# Design review: a minibinder against a Flavobacteriales phosphoribosyltransferase domain-containing protein

The target is a phosphoribosyltransferase domain-containing protein from Flavobacteriales.

Target sequence: MILDNNKILRICNRLSCQIIEESDQLNHIILVGIKEKGFEIAEIIKKQITLFSKKDIKLYPIKIQKDLDDKKILFDYKIPKNCTVFIIDDVLNTGKTLFKSVNYFFNIGCENIKTIVLIDRDHKKYPVNVDIKGFSLSTNFEDTVKVISKDKKLKAVLV

Starting binder sequence: MEEIKSVDPKKMRILLMLELKMFQDGKEKNIPYAVALLTDGTYYLKDLDSKRQYRLTEDEIKAALKKNGYDLEEYVNA

Structure prediction before any mutation:
Amino acid sequence: MILDNNKILRICNRLSCQIIEESDQLNHIILVGIKEKGFEIAEIIKKQITLFSKKDIKLYPIKIQKDLDDKKILFDYKIPKNCTVFIIDDVLNTGKTLFKSVNYFFNIGCENIKTIVLIDRDHKKYPVNVDIKGFSLSTNFEDTVKVISKDKKLKAVLV
Amino acid sequence: MEEIKSVDPKKMRILLMLELKMFQDGKEKNIPYAVALLTDGTYYLKDLDSKRQYRLTEDEIKAALKKNGYDLEEYVNA
Repeated sequence: MILDNNKILRICNRLSCQIIEESDQLNHIILVGIKEKGFEIAEIIKKQITLFSKKDIKLYPIKIQKDLDDKKILFDYKIPKNCTVFIIDDVLNTGKTLFKSVNYFFNIGCENIKTIVLIDRDHKKYPVNVDIKGFSLSTNFEDTVKVISKDKKLKAVLV
Repeated sequence: MEEIKSVDPKKMRILLMLELKMFQDGKEKNIPYAVALLTDGTYYLKDLDSKRQYRLTEDEIKAALKKNGYDLEEYVNA
């Protein structure tokens, strides 16, 4: 086990603080969580931000459809062009999912895009920056890091 | 504890957010703070409501965290 629930919650508290600091001059905070586990992480982050900031905050899911030839982004919400969007995922492996999410918000005209991951494996194959990372982990190429949710508790494991 | 005006964001490592019980206007209030470790080995405390910033020694921040149920070492070593 790499991270237990307590460590994940401590990391999310720090990530939330970093988001608050980055949002100081913004009128509101817009979070986008990548389904499924990135959205669960973003829910924790939203709760933490709400406890420590009076700033208006919105959280939206985004889903990357992985079936078939026509991979689609599922996002049915309106985002102002002049906003900052904080995209949150659980594990950065190759960077493909994060890259697609950044590209989506770029194409709809989002002016500022910030990226947050709970765990960065440093195995990127795509040119995507991570603005805020929770935990850096060097693993064997063959290992897989998974975030598992059970009974409203999270843990990160090698599989 | 010394109030300061600014700290270079590149010279700090954010550790946690917490609420501290403080007396303000004759009443007890929970005030939200950000805590960071500075590169010079001292600690940074920012009131997230007022935006006032403070420098603390390790002993000062340990005492404040312990009084509120937090262990500094769990966050510094994370």

All structures and changes in binding described here are computed predictions, not measurements.

## The binder's strands against the target's helices

Step 1 changes isoleucine 14 to methionine and methionine 17 to serine, both in the binder's first strand. Predicted affinity falls relative to the starting design, which is the reference until a variant improves on it. The binder's Ile14 lies against target Arg14, Cys17 and Gln18, while its Met17 covers target Ser16, Cys17, Ile20 and Phe52 and makes a backbone hydrogen bond to Asn13. The variant cannot be placed reliably, but serine is probably too short to cover that surface.

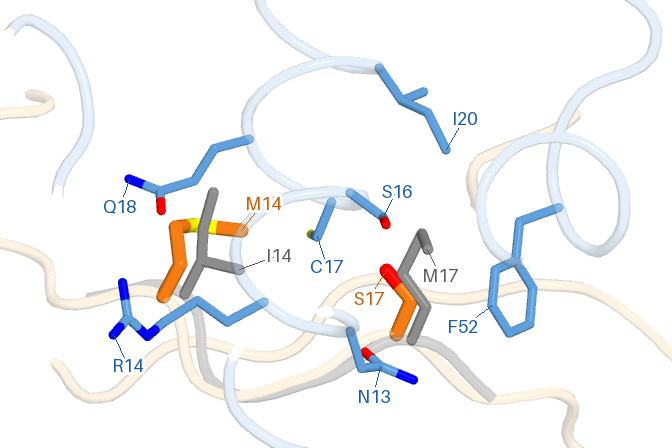
Isoleucine 14 to methionine and methionine 17 to serine, with old side chains in gray, new ones in orange, and target residues including Cys17, Ile20 and Phe52 in blue. Here and below, any dashes link polar atoms that lie close in one sampled model; the text counts only contacts that most of the models share.

In step 2, proline 32 to leucine in the second strand makes predicted affinity fall sharply. The proline rests on target Phe52, and the variant yields no dependable complex. Since leucine is also nonpolar, proline's compact shape or its restraint on the backbone may be what matters.

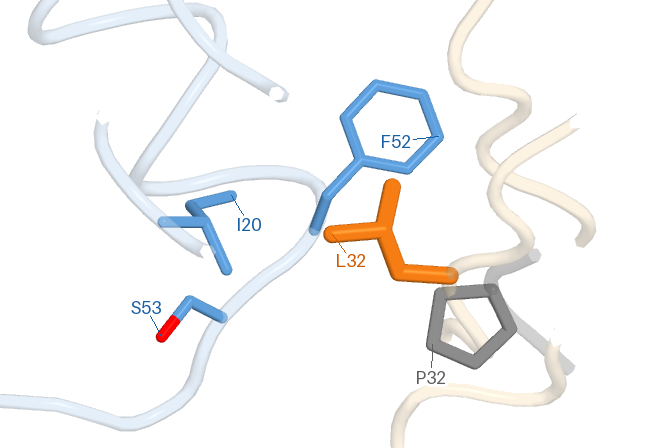
Proline 32 to leucine, overlaid on the reference pose near target Ile20 and Phe52.

Step 3 combines methionine 17 to arginine with tyrosine 75 to arginine, in the second helix. Predicted affinity falls steeply, and the binding arrangement becomes uncertain. One arginine would bring charge to the nonpolar patch around target Ile20 and Phe52. The other would replace a ring lying against target Arg10 with a like charge. Either could be costly.

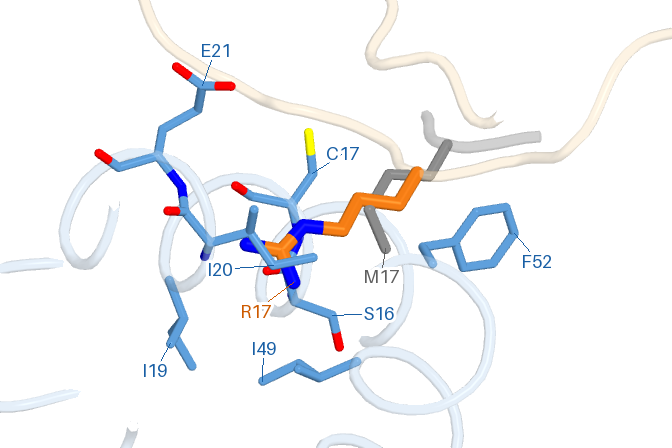
Methionine 17 to arginine, superimposed on the reference pose beside target Cys17, Ile20 and Phe52.

With alanine 34 to valine in the second strand, step 4 sees predicted affinity fall. Alanine only grazes target Cys17. There may be too little room for a branched side chain, though the variant's structure is too uncertain to confirm crowding.

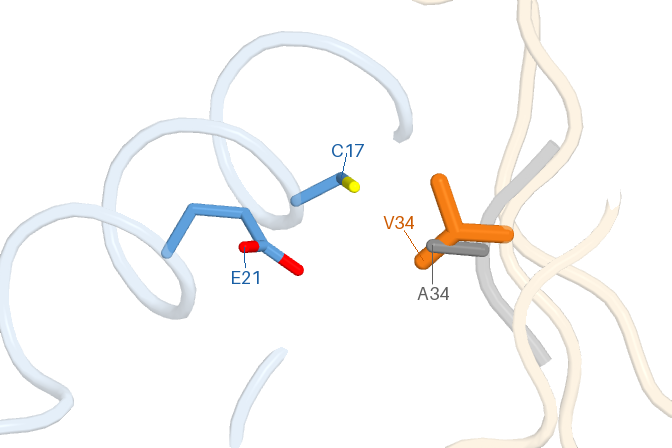
Alanine 34 to valine, near target Cys17 and Glu21.

Step 5 changes isoleucine 14 to phenylalanine and, in the third strand, lysine 46 to histidine. Predicted affinity falls, with no trustworthy placement of the binder. A bulky ring replaces the isoleucine beside target Cys17 and Gln18, and a mostly neutral side chain replaces the lysine that forms a salt bridge with target Glu21. This step alone cannot separate the effects.

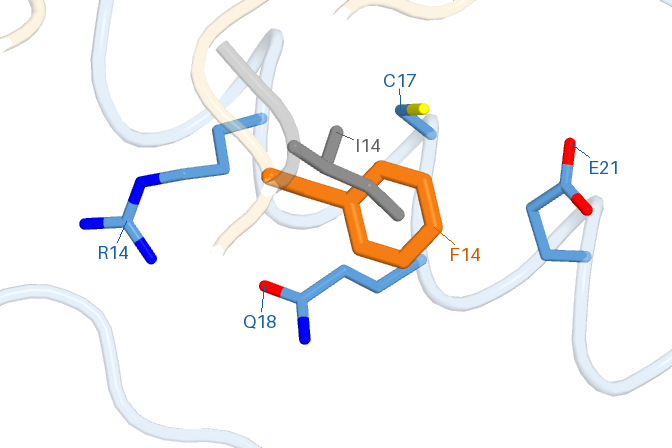
Isoleucine 14 to phenylalanine, among target Arg14, Cys17, Gln18 and Glu21.

Step 6 makes lysine 46 to histidine alone, and predicted affinity is about unchanged. Histidine still lies against target Glu21, with a hydrogen bond in place of the salt bridge. A full positive charge therefore seems optional here, which points to phenylalanine as the likely problem in step 5. The reference keeps its lysine.

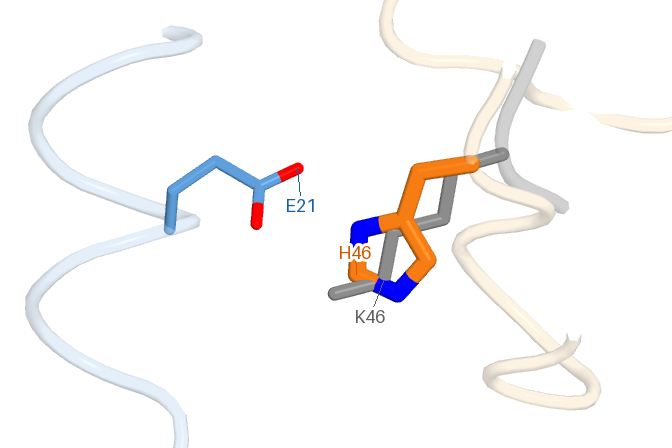
Lysine 46 to histidine, beside target Glu21.

## The second helix, the first strand and the loop

In step 7, the substitutions are glutamate 74 to alanine and tyrosine 75 to arginine, and predicted affinity falls a long way. Both original helix residues touch target Arg10, the glutamate through a salt bridge. The new contacts are unresolved, but removing an acid and adding a base beside an arginine plausibly turns attraction into repulsion.

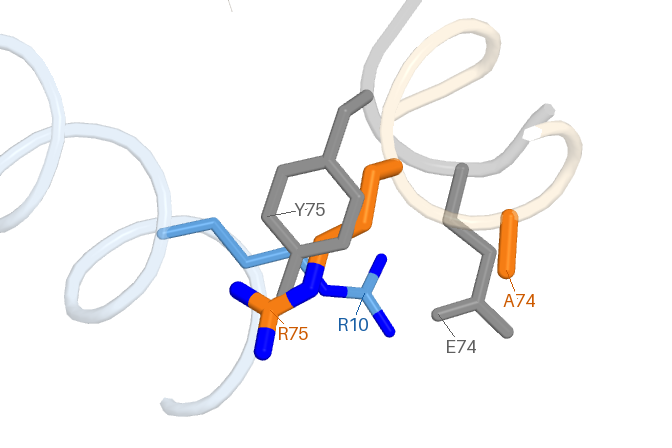
Glutamate 74 to alanine and tyrosine 75 to arginine, overlaid on the reference pose at target Arg10.

Step 8 pairs isoleucine 14 to tryptophan with methionine 17 to aspartate. The fall in predicted affinity is large, and no convincing complex emerges. Tryptophan may be too big for the space along the target helix, while aspartate would pay heavily to shed water against target Ile20 and Phe52. Their separate costs are unknown.

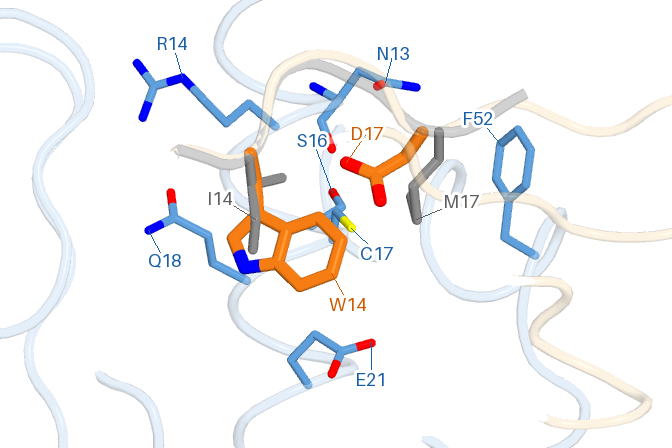
Isoleucine 14 to tryptophan and methionine 17 to aspartate, laid onto the reference pose near target Arg14, Cys17, Gln18 and Phe52.

Step 9 makes two first-strand substitutions, leucine 16 to histidine and glutamate 19 to aspartate, and predicted affinity falls. The leucine brushes target Asn13 and Cys17, and the glutamate leans on target Phe52. With no reliable structure, the reasons are tentative: histidine's rigid polar ring may fit poorly, and aspartate keeps the negative charge while offering less carbon for packing.

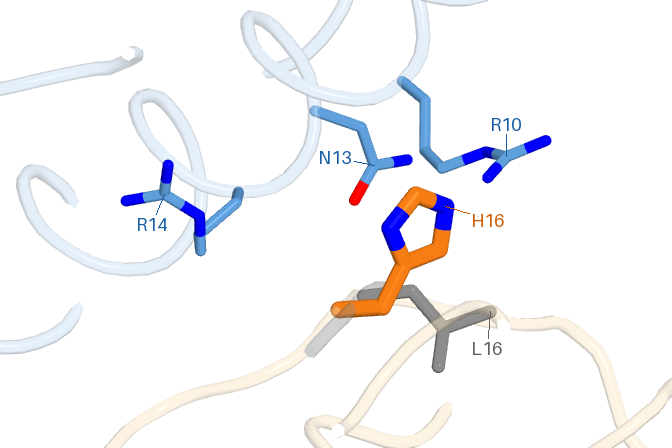
Leucine 16 to histidine, near target Arg10, Asn13 and Arg14.

In a binder loop, step 10 changes leucine 48 to glutamate and aspartate 49 to leucine. Predicted affinity falls sharply. The original leucine makes only glancing contact with target Glu21 and Phe52, as does the aspartate with target Lys54. The variant's position is uncertain, but the new acid could repel Glu21, or the exchange could reshape the loop.

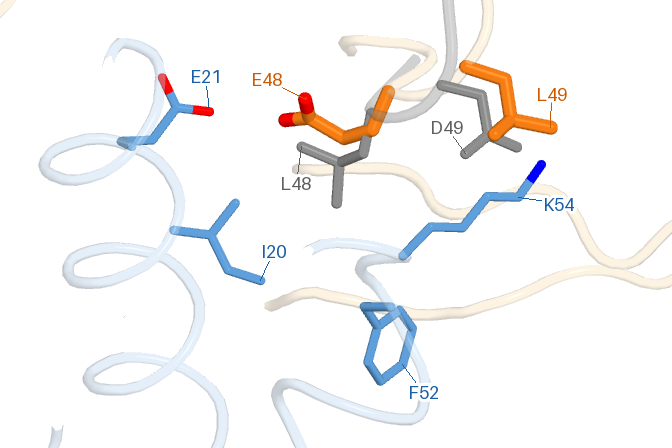
Leucine 48 to glutamate and aspartate 49 to leucine, superimposed on the reference pose by target Glu21, Phe52 and Lys54.

Methionine 17 to tryptophan and aspartate 49 to glutamine make up step 11, where predicted affinity falls heavily and no clear binding mode remains. A rigid indole may not settle between target Cys17, Ile20 and Phe52 as flexible methionine does. The loop substitution could also contribute.

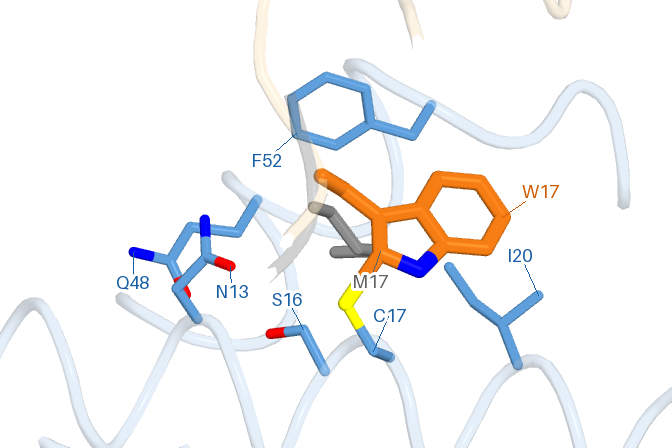
Methionine 17 to tryptophan, with target residues including Cys17, Ile20 and Phe52.

## Around target Phe52

Step 12 changes glutamate 19 to lysine. Predicted affinity rises sharply, and this variant becomes the reference. Lysine keeps the contact with target Phe52 and adds a hydrogen bond to the backbone of target Leu51, while binder Leu48 settles more fully against Phe52. These target residues lie near the end of a helix, where exposed carbonyl oxygens probably make an acid a poor neighbour.

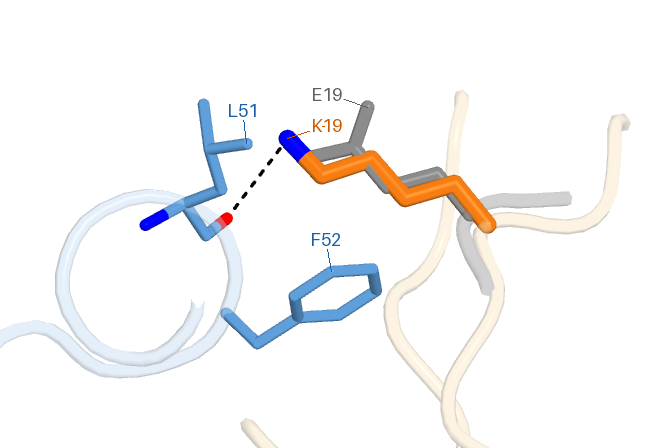
Glutamate 19 to lysine, beside target Leu51 and Phe52.

Step 13 introduces methionine 17 to glutamine and aspartate 49 to serine, and predicted affinity falls far below the new reference. Glutamine preserves the backbone hydrogen bond to target Asn13 and still meets Cys17 and Phe52, but loses Ser16 and Ile20. Serine gives up the faint contact with target Lys54. Poorer nonpolar coverage is a plausible cause, although the loop change is not tested alone.

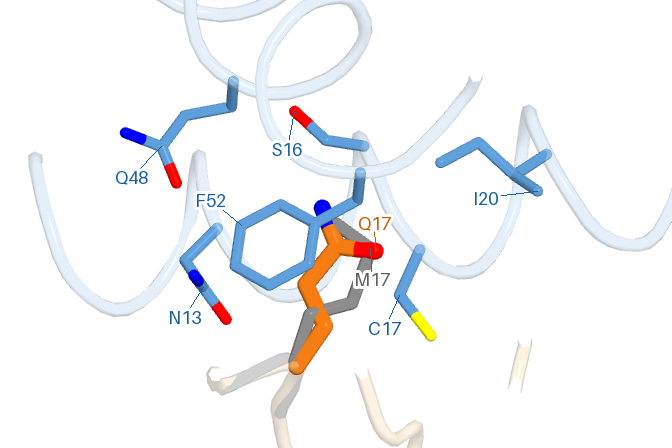
Methionine 17 to glutamine, with target residues including Asn13, Ser16, Ile20 and Phe52.

In step 14, leucine 18 to valine accompanies leucine 48 to tyrosine. Predicted affinity rises, and both are carried forward. Binder position 18 only skims target Phe52 with either side chain. Tyrosine, however, extends the loop's reach from Phe52 to target Ile20 and Glu21, and hydrogen bonds to the latter. Elsewhere, binder Ile14 reaches target Glu21 and binder Met17 reaches target Gln48, while binder Lys51 loses its salt bridge with target Asp24. The ring's wider coverage could explain the rise, but a contribution from valine is not excluded.

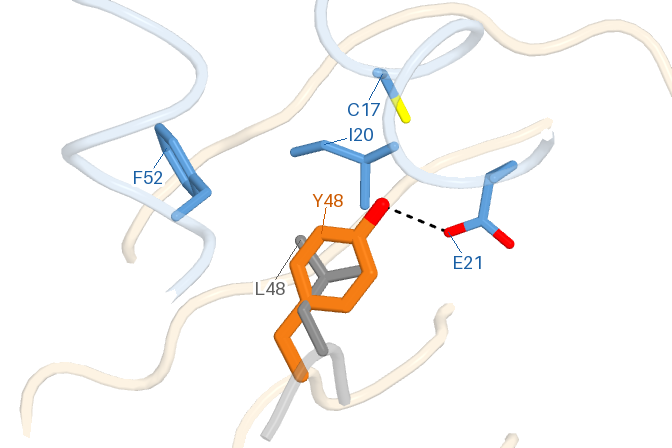
Leucine 48 to tyrosine, among target Cys17, Ile20, Glu21 and Phe52.

Step 15 changes proline 32 to lysine and tyrosine 48 to leucine, and predicted affinity falls. Both new residues touch target Phe52, but the loop loses target Ile20 and Glu21. The contacts gained by binder Ile14 and Met17 in step 14 also disappear, as does the hydrogen bond from binder Lys19. The salt bridge to target Asp24 returns without making up the difference. This fits a useful role for the ring, though losing proline may share the blame.

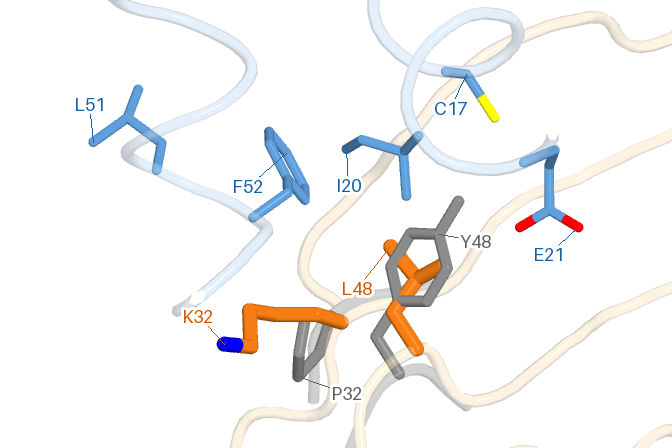
Proline 32 to lysine and tyrosine 48 to leucine, near target Ile20, Glu21, Leu51 and Phe52.

## The first strand and the binder's C-terminus

Step 16 combines leucine 16 to glycine with lysine 51 to asparagine, in the fourth strand. Predicted affinity rises, and the pair enters the reference. Glycine lightly touches target Arg14 as well as the Asn13 and Cys17 that leucine brushed, and binder position 51 has no lasting contact before or after. Binder Met17 loses target Gln48, but the C-terminus gains: Tyr75 hydrogen bonds to target Arg10, Ala78 rests against that arginine, and Asn77 makes a backbone hydrogen bond to target Lys7. Removing leucine's bulk may let this end sit closer, though neither substitution is isolated.

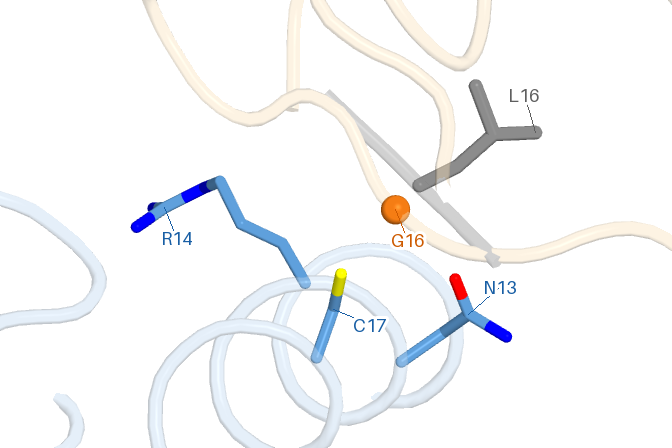
Leucine 16 to glycine, facing target Asn13, Arg14 and Cys17.

Step 17 changes valine 18 to serine and the terminal alanine 78 to glutamate. Predicted affinity falls steeply. Glutamate gains a salt bridge with target Arg10 but loses alanine's contact with target Ile11 and its backbone hydrogen bond to target Arg14. Binder Tyr75 loses its hydrogen bond, and binder Lys19 leaves target Leu51 and Phe52. Serine, like valine, hardly meets the target, so any harm from it is probably indirect, perhaps through a less stable strand.

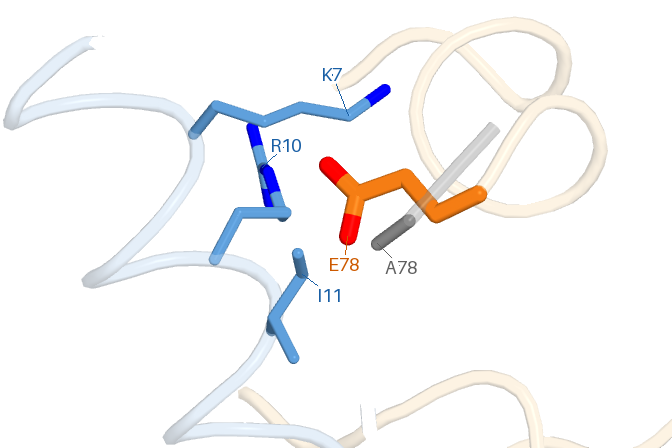
Alanine 78 to glutamate, near target Lys7, Arg10 and Ile11.

## The rim of the target's Ile20 and Phe52 patch

With lysine 19 to isoleucine in step 18, predicted affinity holds about level, and the reference keeps lysine. Isoleucine stays against target Phe52 without the hydrogen bond to target Leu51. The rise in step 12 may therefore owe more to removing glutamate's charge than to forming that bond.

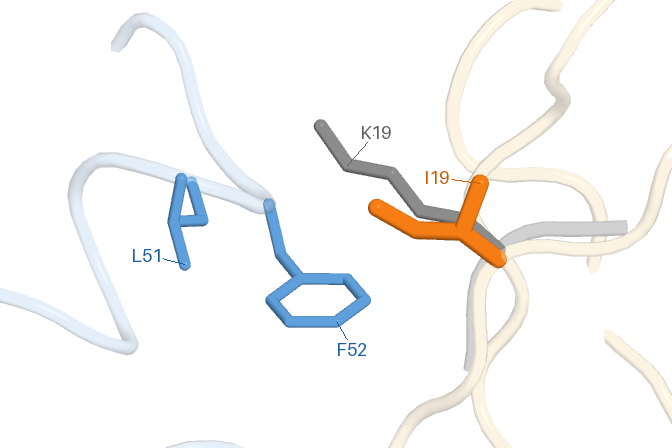
Lysine 19 to isoleucine, beside target Leu51 and Phe52.

Step 19 changes tyrosine 48 to phenylalanine and, in the first helix, leucine 65 to methionine. Predicted affinity is essentially unchanged, and neither is kept. Binder position 65 makes no persistent target contact in either form. Phenylalanine still covers target Ile20 and Phe52 but cannot hydrogen bond to Glu21, and binder Met17 trades target Ile20 for Gln48. The ring appears to matter more than its hydroxyl.

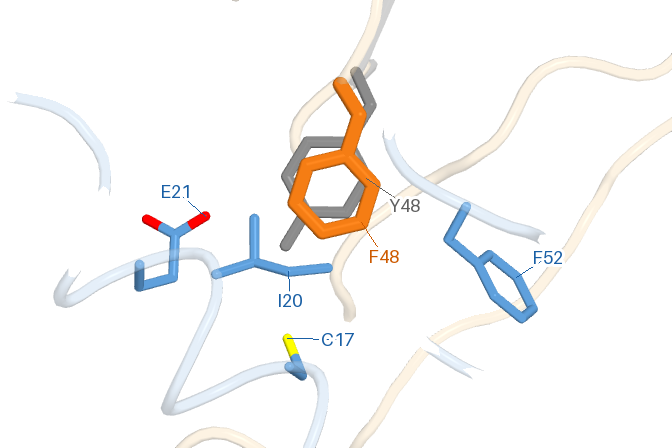
Tyrosine 48 to phenylalanine, among target Cys17, Ile20, Glu21 and Phe52.

## The whole interface

The best design is the reference from step 16, with a confidently modelled interface and predicted affinity far above the start. It carries leucine 16 to glycine, leucine 18 to valine, glutamate 19 to lysine, leucine 48 to tyrosine and lysine 51 to asparagine.

Final binder sequence: MEEIKSVDPKKMRILGMVKLKMFQDGKEKNIPYAVALLTDGTYYLKDYDSNRQYRLTEDEIKAALKKNGYDLEEYVNA

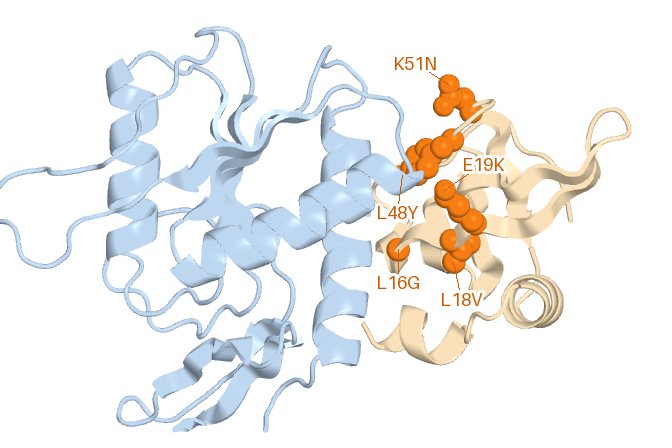
The final complex, with the target in pale blue, the binder in pale orange and side chains that differ from the start as orange spheres.

The predictions favor a binder that covers target Cys17, Ile20 and Phe52 with well-fitted nonpolar groups: isoleucine at 14, methionine at 17, proline at 32 and an aromatic ring at 48. Binder position 19 does best with a nonacidic side chain that can lie against target Phe52, with lysine and isoleucine serving about equally. Position 46 suits a polar partner for target Glu21, either lysine or histidine. Small residues are favored at 34 and probably at 16, while Tyr75, Asn77 and Ala78 hold the binder's C-terminus against target Lys7, Arg10, Ile11 and Arg14.

The predictions argue most clearly against glutamate at binder position 19, leucine at 32 and valine at 34. Paired substitutions also caution against large rings at 14, serine at 18, acids at 48 or 78, arginine at 75, and replacing Met17 or Asp49. Overall, they favor keeping close packing over adding a salt bridge at its expense.